Editing a minibinder against an AraC family regulator from Eubacterium limosum

The surface covered by the binder combines helices bearing aromatic and aliphatic side chains with neighbouring strands and largely polar loops. It belongs to an AraC family transcriptional regulator from Eubacterium limosum, and the sequence shown may be one domain of that protein. The binder is a helical chain of 75 residues. All structures and outcomes here are computed, so a prediction, not an experiment, decides each verdict.

Target sequence: MHYEITELSPRTITGITARNNNFSPGSAEVIGGLWQQLYNGVYLGIPDKVNSRTIALYNHYESDEKGDYDITVGCETAPSAPLPQGLSVQTIPGGRYARFRVQGDVQSAVTDFWQALWQLPLDRRFEADFEEYTGTDPQNMTIDIYISLR

Starting binder: SRERVEKYLRIMRELMREFSGDPSLSDALENGYEAIKSADADDEEAAAMINLMWQFAGRKSPRQREELKEFLRQQ

Folding the sequences together gives this model.
């Protein structure tokens, strides 16, 4: 897998959050349900988006990929953006990240990425990892995936 | 642009007609169509809504996904 080390400034994410665990029954349905809610009214209701891109943010890890974590789907917003009832605000902390550029069909490309990432000897911080969805063709999306590093 | 938003709305309306026999997909398309209009979404937001809808269609069935894919190619 090809990646670049990059330093990020903090970014503010507004969206909908759920607690998840990859090894629990229904874990995929938790994530899918957030994306469904984003479509069914949340996306267009997020105020002060800095761009149109959607973001999936994984943070508040109990431990590593085997433990509980928070998943938020939403958009980057201005730090001063108001917070609608029912939504949450999260911060992507500044620091070192490995940036992967993933291209392809949105569902398979992301699944294949995570499976490959687990086999990569990367010094992960488990602080905040996020997917940023770009492009207008869902069969050939570009998804930038940022993995926090120690 | 306003022209691109109108194109996306036409695509959603055509999809609503094509998939009228599947209420879960047809209802989702109608909700998205009305949301884009009532929010006065710009072209980038409308494109994002189409991408979000695509994620749901792909999860419903492989056949419906291929039909949707073919329809979008023609637009």
């Amino acid at each position: 897998m090809h990646y670049e080390i990059t330093e990020l400034s903090p970014r503010t994410i507004t969206g909908i959050t759920a607690r998840n665990n990859n090894f629990s029954p229904g874990s995929a349905e938790v994530i899918g349900g957030l994306w469904q809610q984003l479509y069914n009214g949340v996306y267009l209701g997020i105020p002060d988006k800095v761009n149109s891109r959607t973001i999936a943010l994984y943070n508040h890890y109990e431990s590593d990929e085997k433990g509980d974590y928070d998943i938020t789907v939403g958009c980057e917003t201005a730090p001063s953006a108001p917070l609608p009832q029912g939504l949450s605000v999260q911060t992507i902390p500044g620091g070192r990240y490995a940036r992967f550029r993933v291209q392809g069909d949105v569902q398979s490309a992301v699944t294949d990425f995570w499976q490959a990432l687990w086999q990569l000897p990367l010094d992960r911080r488990f602080e905040a990892d996020f997917e940023e969805y770009t492009g207008t063709d869902p069969q050939n999306m570009t998804i930038d995936i940022y993995i926090s590093l120690r | 642009s306003r022209e691109r938003v109108e194109k996306y709305l036409r695509i959603m309306r055509e999809l609503m007609r094509e998939f009228s026999g599947d209420p879960s997909l047809s209802d989702a398309l109608e909700n998205g169509y009305e949301a884009i209009k009532s929010a006065d979404a710009d072209d980038e937001e409308a494109a994002a809504m189409i991408n979000l809808m695509w994620q749901f269609a792909g999860r419903k069935s492989p056949r419906q996904r291929e039909e949707l894919k073919e329809f979008l190619r023609q637009q």

Each round edits the working design, the best binder so far. Edits made together share one outcome, so explanations are inferences.

In the first round, the model says Leu29Gly + Glu45Ile weakens the interface, and the starting design stays. Binder position 29, in helix 2, only grazes target Tyr39 either way. In helix 3, Glu45 lies against target Tyr43 and Leu44 and forms a salt bridge with target Lys49. Isoleucine reaches target Ser52 but loses Leu44 and cannot pair charges, a plausible cost.

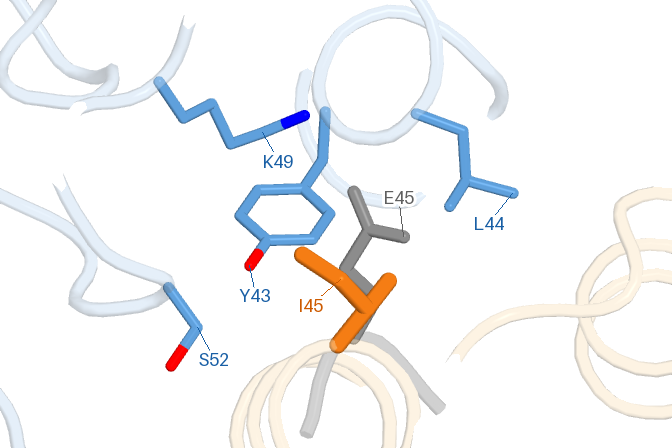
Glu45Ile beside target Tyr43, Leu44, Lys49 and Ser52, with the old side chain gray, the new one orange and target residues blue. In every panel, a dashed line is a polar contact in that particular model; some don't hold up in repeat predictions, and the text doesn't count them.

Trp54Tyr + Lys69Gly makes the binder a better predicted partner, and both edits are kept. In helix 3, Tyr54 retains tryptophan's contacts with target Pro138 and Gln139, adds Val106, and hydrogen bonds to Asp105. A ring tipped with a hydroxyl seems suited to this partly polar patch. Gly69, in helix 4, gives up most of lysine's contact with target Gln139, which now hydrogen bonds to binder Arg73.

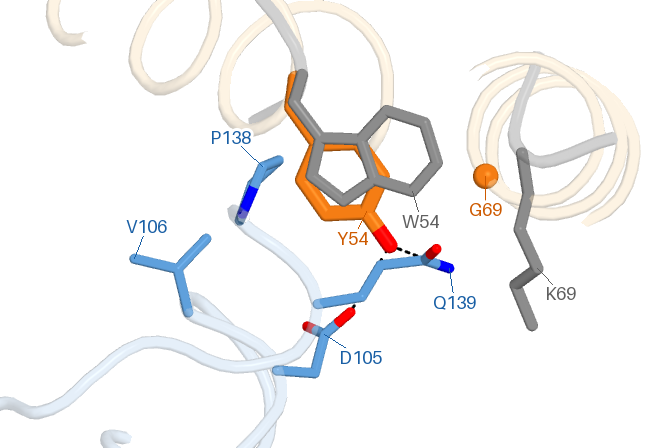
Trp54Tyr and Lys69Gly with target Asp105, Val106, Pro138 and Gln139.

Next to the working design, the Ala28Ser + Asn51Val + Arg59Tyr variant is predicted to bind better, and it takes over. Binder position 28 keeps its backbone hydrogen bond to target Tyr39. In helix 3, Val51 gives up a hydrogen bond to the backbone of target Gly135 and adds Thr136 to its contacts with Pro138 and Met141. Tyr59 also loses a hydrogen bond but spreads across target Ile31, Gly32, Trp35 and Gln107. Broader nonpolar contact may outweigh the lost bonds.

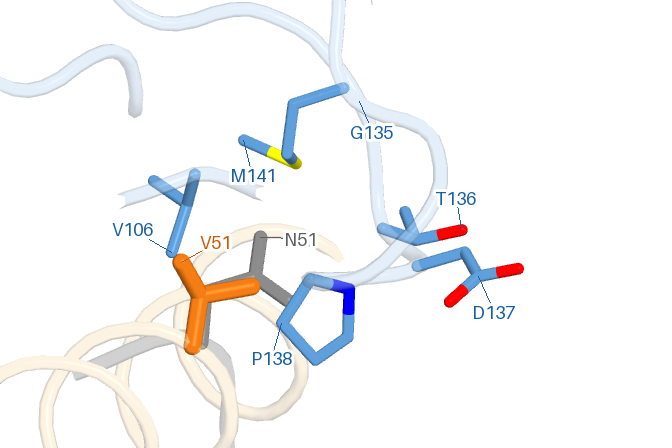
Asn51Val with target Gly135, Thr136, Pro138 and Met141.

According to the model, Ala39Ile + Gly58Glu greatly weakens the interface, so neither edit is kept. Binder position 39, in helix 2, meets target Leu44 as before. Glu58, in helix 3, presses against target Gln107, which glycine hardly reached, while binder Tyr59 loses target Ile31 and Trp35. The added bulk may displace that ring.

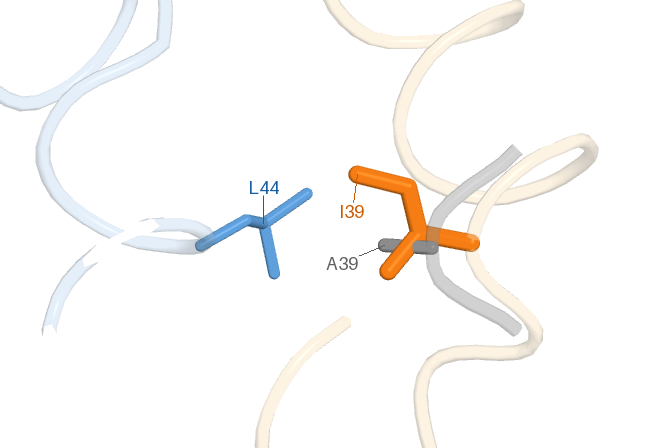
Ala39Ile beside target Leu44.

Val51Asn + Tyr54Val makes predicted binding far worse and is discarded. Each new side chain holds only target Pro138. Gone are valine's contacts with target Thr136 and Met141 and tyrosine's with Asp105, Val106 and Gln139. Since an earlier working design accommodated Asn51, suspicion falls more on the shortened side chain at 54.

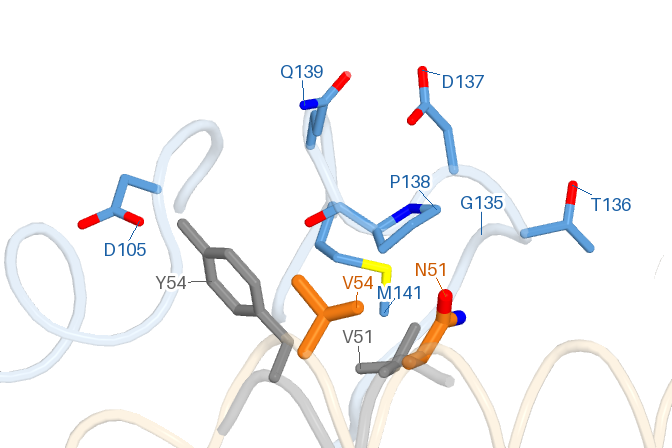
Val51Asn and Tyr54Val with target Asp105, Thr136, Pro138, Gln139 and Met141.

Against the working design, the Tyr54Lys + Phe56Arg variant is expected to bind far worse and is dropped. The model cannot place it reliably, so its contacts are unknown. Both helix 3 rings give way to flexible, positive side chains, probably a poor exchange where binder Phe56 lay against target Trp35, Gln36 and Tyr39.

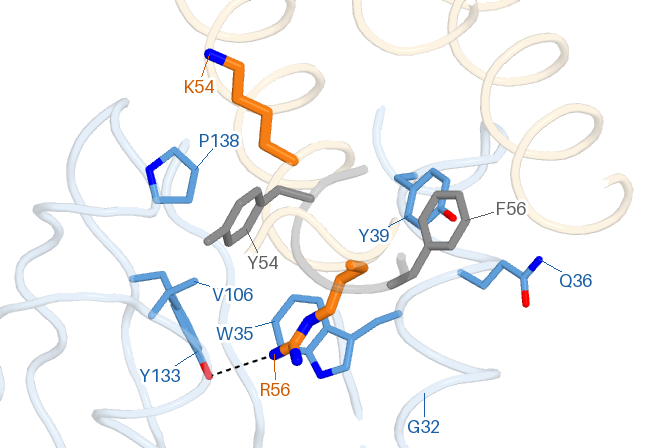
Phe56Arg and Tyr54Lys with target Trp35, Gln36, Tyr39, Val106 and Pro138.

The model finds that Glu44His + Glu45Asp + Met49Lys severely weakens the interface, and the working design stands. No dependable arrangement emerges. Early in helix 3, Glu44 only skimmed target Ser52, but Met49 rested on target Tyr39, Tyr43 and Leu44, an unwelcoming place for a charge. The shorter Asp45 might also struggle to reach target Lys49.

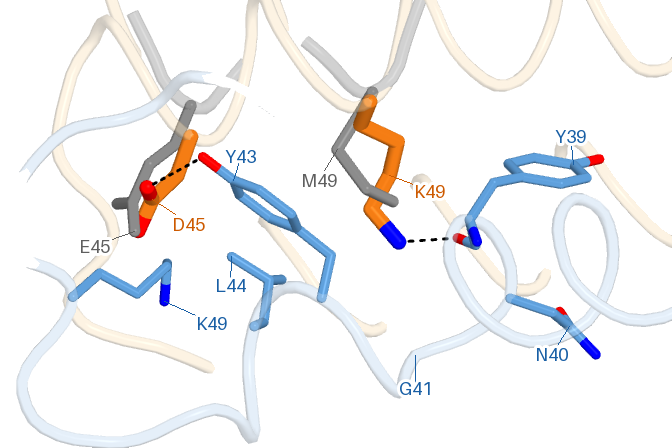
Glu45Asp and Met49Lys with target Tyr39, Tyr43, Leu44 and Lys49.

Ala41Ser + Glu44Asn + Met49Phe leaves the binder a much poorer predicted partner and is rejected. Ser41, in a loop, and Asn44 make little or no contact. The binder shifts, with Phe49 meeting target Pro138 instead of methionine's partners, and the salt bridge from binder Glu45 disappears. Being hydrophobic may not suffice at 49, where a rigid ring could fit less well than methionine.

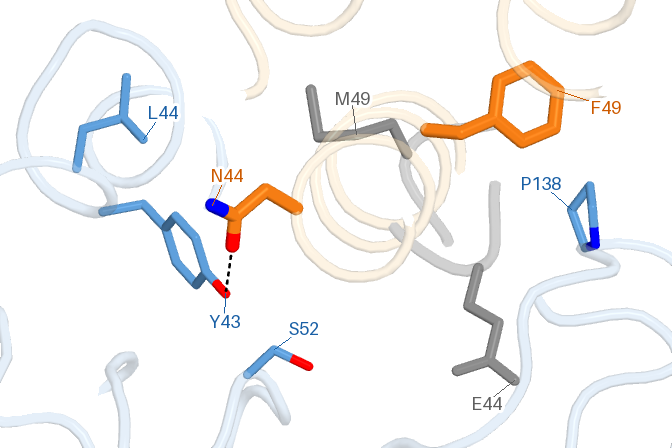
Met49Phe and Glu44Asn with target Tyr43, Leu44, Ser52 and Pro138, the old binder laid onto the new pose.

Compared with the working design, the Glu44Ile + Leu52Lys variant binds far worse in the model and is set aside. Its placement is uncertain. Binder Glu44 is peripheral, whereas Leu52, midway along helix 3, nestles among target Trp35, Leu38, Tyr39 and Tyr43. Burying a charge there is the likelier problem.

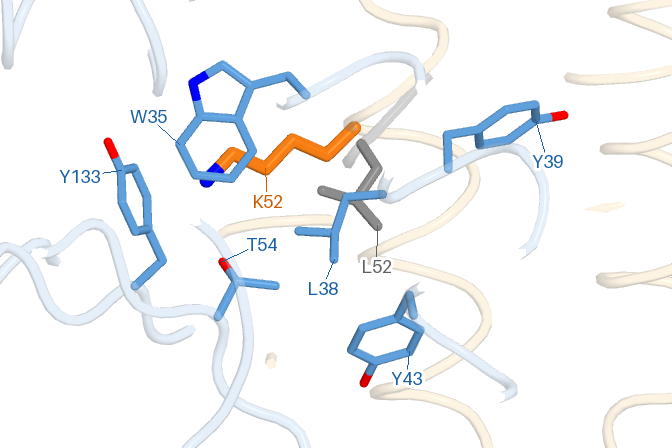
Leu52Lys with target Trp35, Leu38, Tyr39 and Tyr43, the variant laid onto the earlier design's pose.

The model says Met49Ser + Arg65Ala + Arg73Ser weakens the interface sharply, and the edits are dropped. Ser49 scarcely reaches target Tyr39 and Leu44. In helix 4, Ala65 forfeits a salt bridge with target Asp105 and a hydrogen bond to Gln107, while Ser73 loses the bond to target Gln139. New hydrogen bonds elsewhere apparently cannot compensate for these truncations.

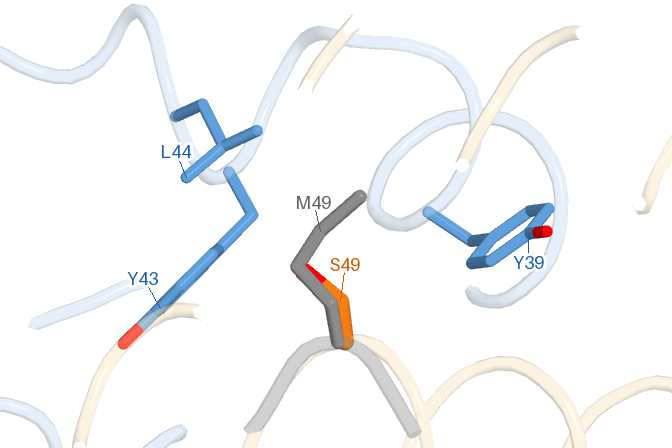
Met49Ser with target Tyr39, Tyr43 and Leu44.

Ile36Val + Leu72Arg makes modelled binding much worse and is not retained. These positions, in binder helices 2 and 4, originally only brush target Leu44 and Pro138; Val36 still does, while Arg72 finds no steady partner. Binder Ala39 loses target Leu44 and binder Val51 loses target Pro138. Direct contacts explain little here, and the edits may disturb how the binder's own helices fit together.

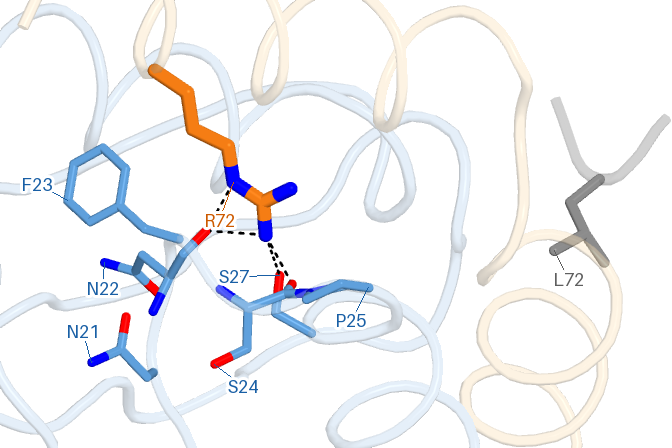
Leu72Arg with target Asn21, Asn22, Phe23, Ser24, Pro25 and Ser27, the old binder laid onto the new pose.

Beside the working design, the Ser28Asp + Glu45Lys variant is predicted to bind far worse and is abandoned. The model settles on no trustworthy complex. Lys45 would face target Lys49 with a like charge, and Asp28 would bring a charge near target Tyr39. Repulsion is plausible, though neither edit is tested alone.

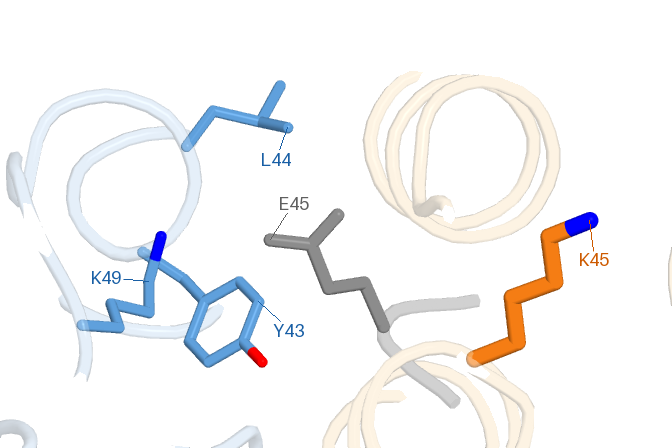
Glu45Lys with target Tyr43, Leu44 and Lys49.

In the model, Val51Lys + Leu52Trp + Met53Trp greatly weakens the interface, leaving the working design unchanged. The binder's position is again unresolved. Tryptophans may crowd the site around target Tyr39, which binder Leu52 and Met53 both touched, while Lys51 would put a charge beside target Pro138 and Met141.

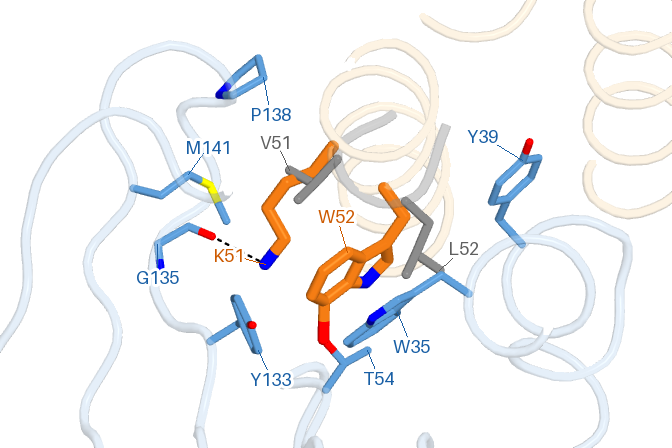
Leu52Trp and Val51Lys with target Trp35, Tyr39, Pro138 and Met141.

Phe56Val + Arg65Tyr improves predicted binding, and both edits enter the working design. Val56 keeps target Trp35 and Gln36 but releases Tyr39, so a ring is not essential here. Tyr65 replaces arginine's bonds to target Asp105 and Gln107 with a hydrogen bond and close packing at Asp105. The backbone of binder Gln55 regains a hydrogen bond to target Gln107, hinting that helix 3 sits more snugly.

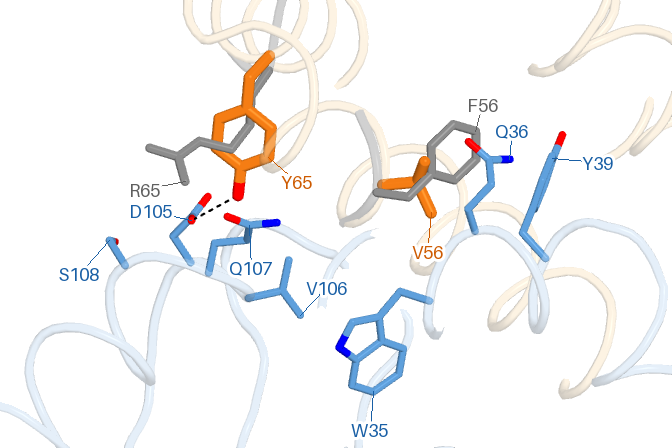
Phe56Val and Arg65Tyr with target Trp35, Gln36, Tyr39, Asp105 and Gln107.

Relative to this working design, the Gln55Ile + Lys60Phe variant is expected to bind far worse and is discarded. In helix 3, Ile55 keeps target Trp35 and Val106 and adds Tyr133, while Phe60 covers target Gly32 and Gln36, where lysine made little contact. However, target Gln107 loses both its bond to the binder backbone at 55 and its contact with binder Tyr59, which may matter more.

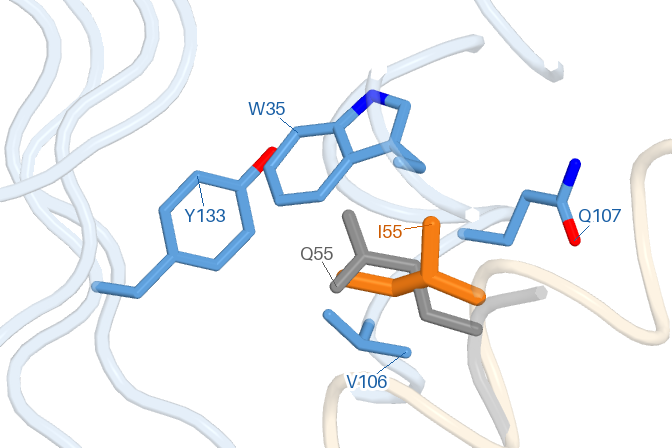
Gln55Ile with target Trp35, Val106, Gln107 and Tyr133.

The model says Leu52Met + Gln55Glu weakens the interface, and the pair is not kept. Met52 preserves leucine's partners, whereas Glu55 holds target Trp35 but loses Val106 and the backbone bond to Gln107. A charge may suit this largely nonpolar spot poorly, although methionine could share the cost.

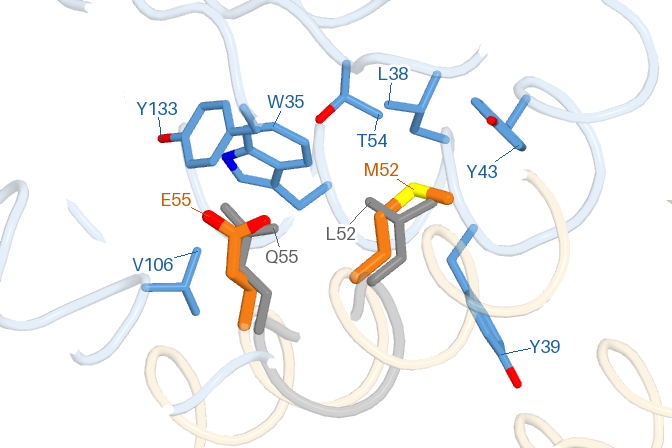
Leu52Met and Gln55Glu with target Trp35, Leu38, Tyr39, Tyr43 and Val106.

Ala41Pro + Lys60Phe + Tyr65Lys makes computed binding far worse and is rejected. Pro41 and Phe60 draw closer to target Leu44 and Gln36 respectively, and Lys65 forms a salt bridge with target Asp105 in place of tyrosine's hydrogen bond and packing. Binder Tyr59 loses target Ile31. Both variants containing Phe60 cost Tyr59 a contact, so the neighbouring rings may interfere.

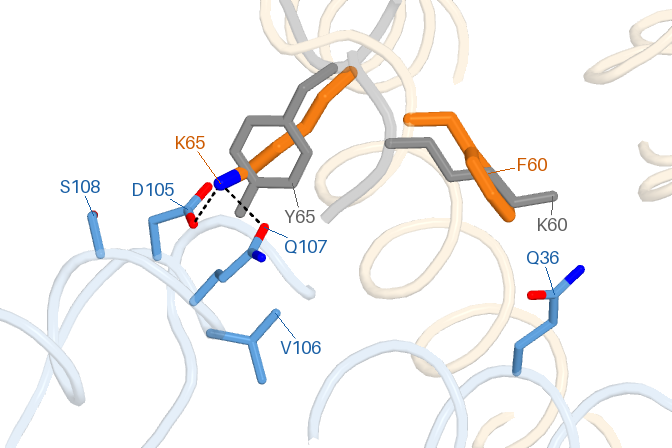
Tyr65Lys and Lys60Phe with target Gln36, Asp105, Val106 and Gln107.

The best design overall carries Ala28Ser + Asn51Val + Trp54Tyr + Phe56Val + Arg59Tyr + Arg65Tyr + Lys69Gly. It is predicted to bind far better than the starting design, with a confidently modelled interface.

Final binder: SRERVEKYLRIMRELMREFSGDPSLSDSLENGYEAIKSADADDEEAAAMIVLMYQVAGYKSPRQYEELGEFLRQQ

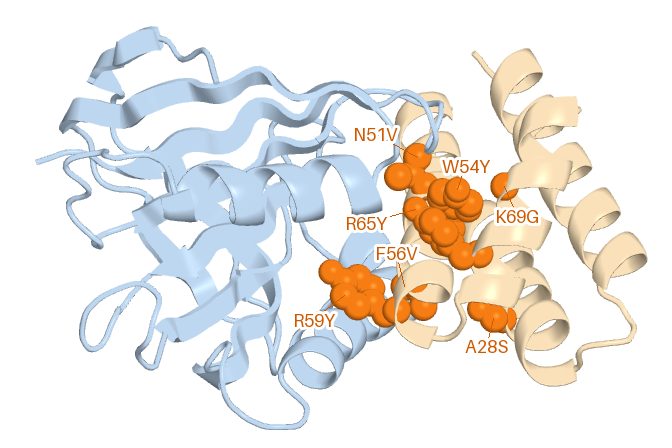
The final complex, with the target pale blue, the binder pale orange and side chains that differ from the start as orange spheres.

For this target, the predictions favor an interface carried by binder helix 3, though no edit was tested alone. They favor Met49 and Leu52 against the hydrophobic surface around target Tyr39 and Tyr43, compact valines at binder positions 51 and 56, and neutral Gln55 beside target Trp35 and Val106. Around this core, they favor binder Glu45 opposite target Lys49, Tyr59 over target Ile31 and Trp35, and tyrosines at 54 and 65 that hydrogen bond to target Asp105. They disfavor charges at binder positions 49, 51, 52 and 54 to 56, loss of glutamate at 45, small side chains at 49 or 54, and added bulk at 49, 52, 58 or 60.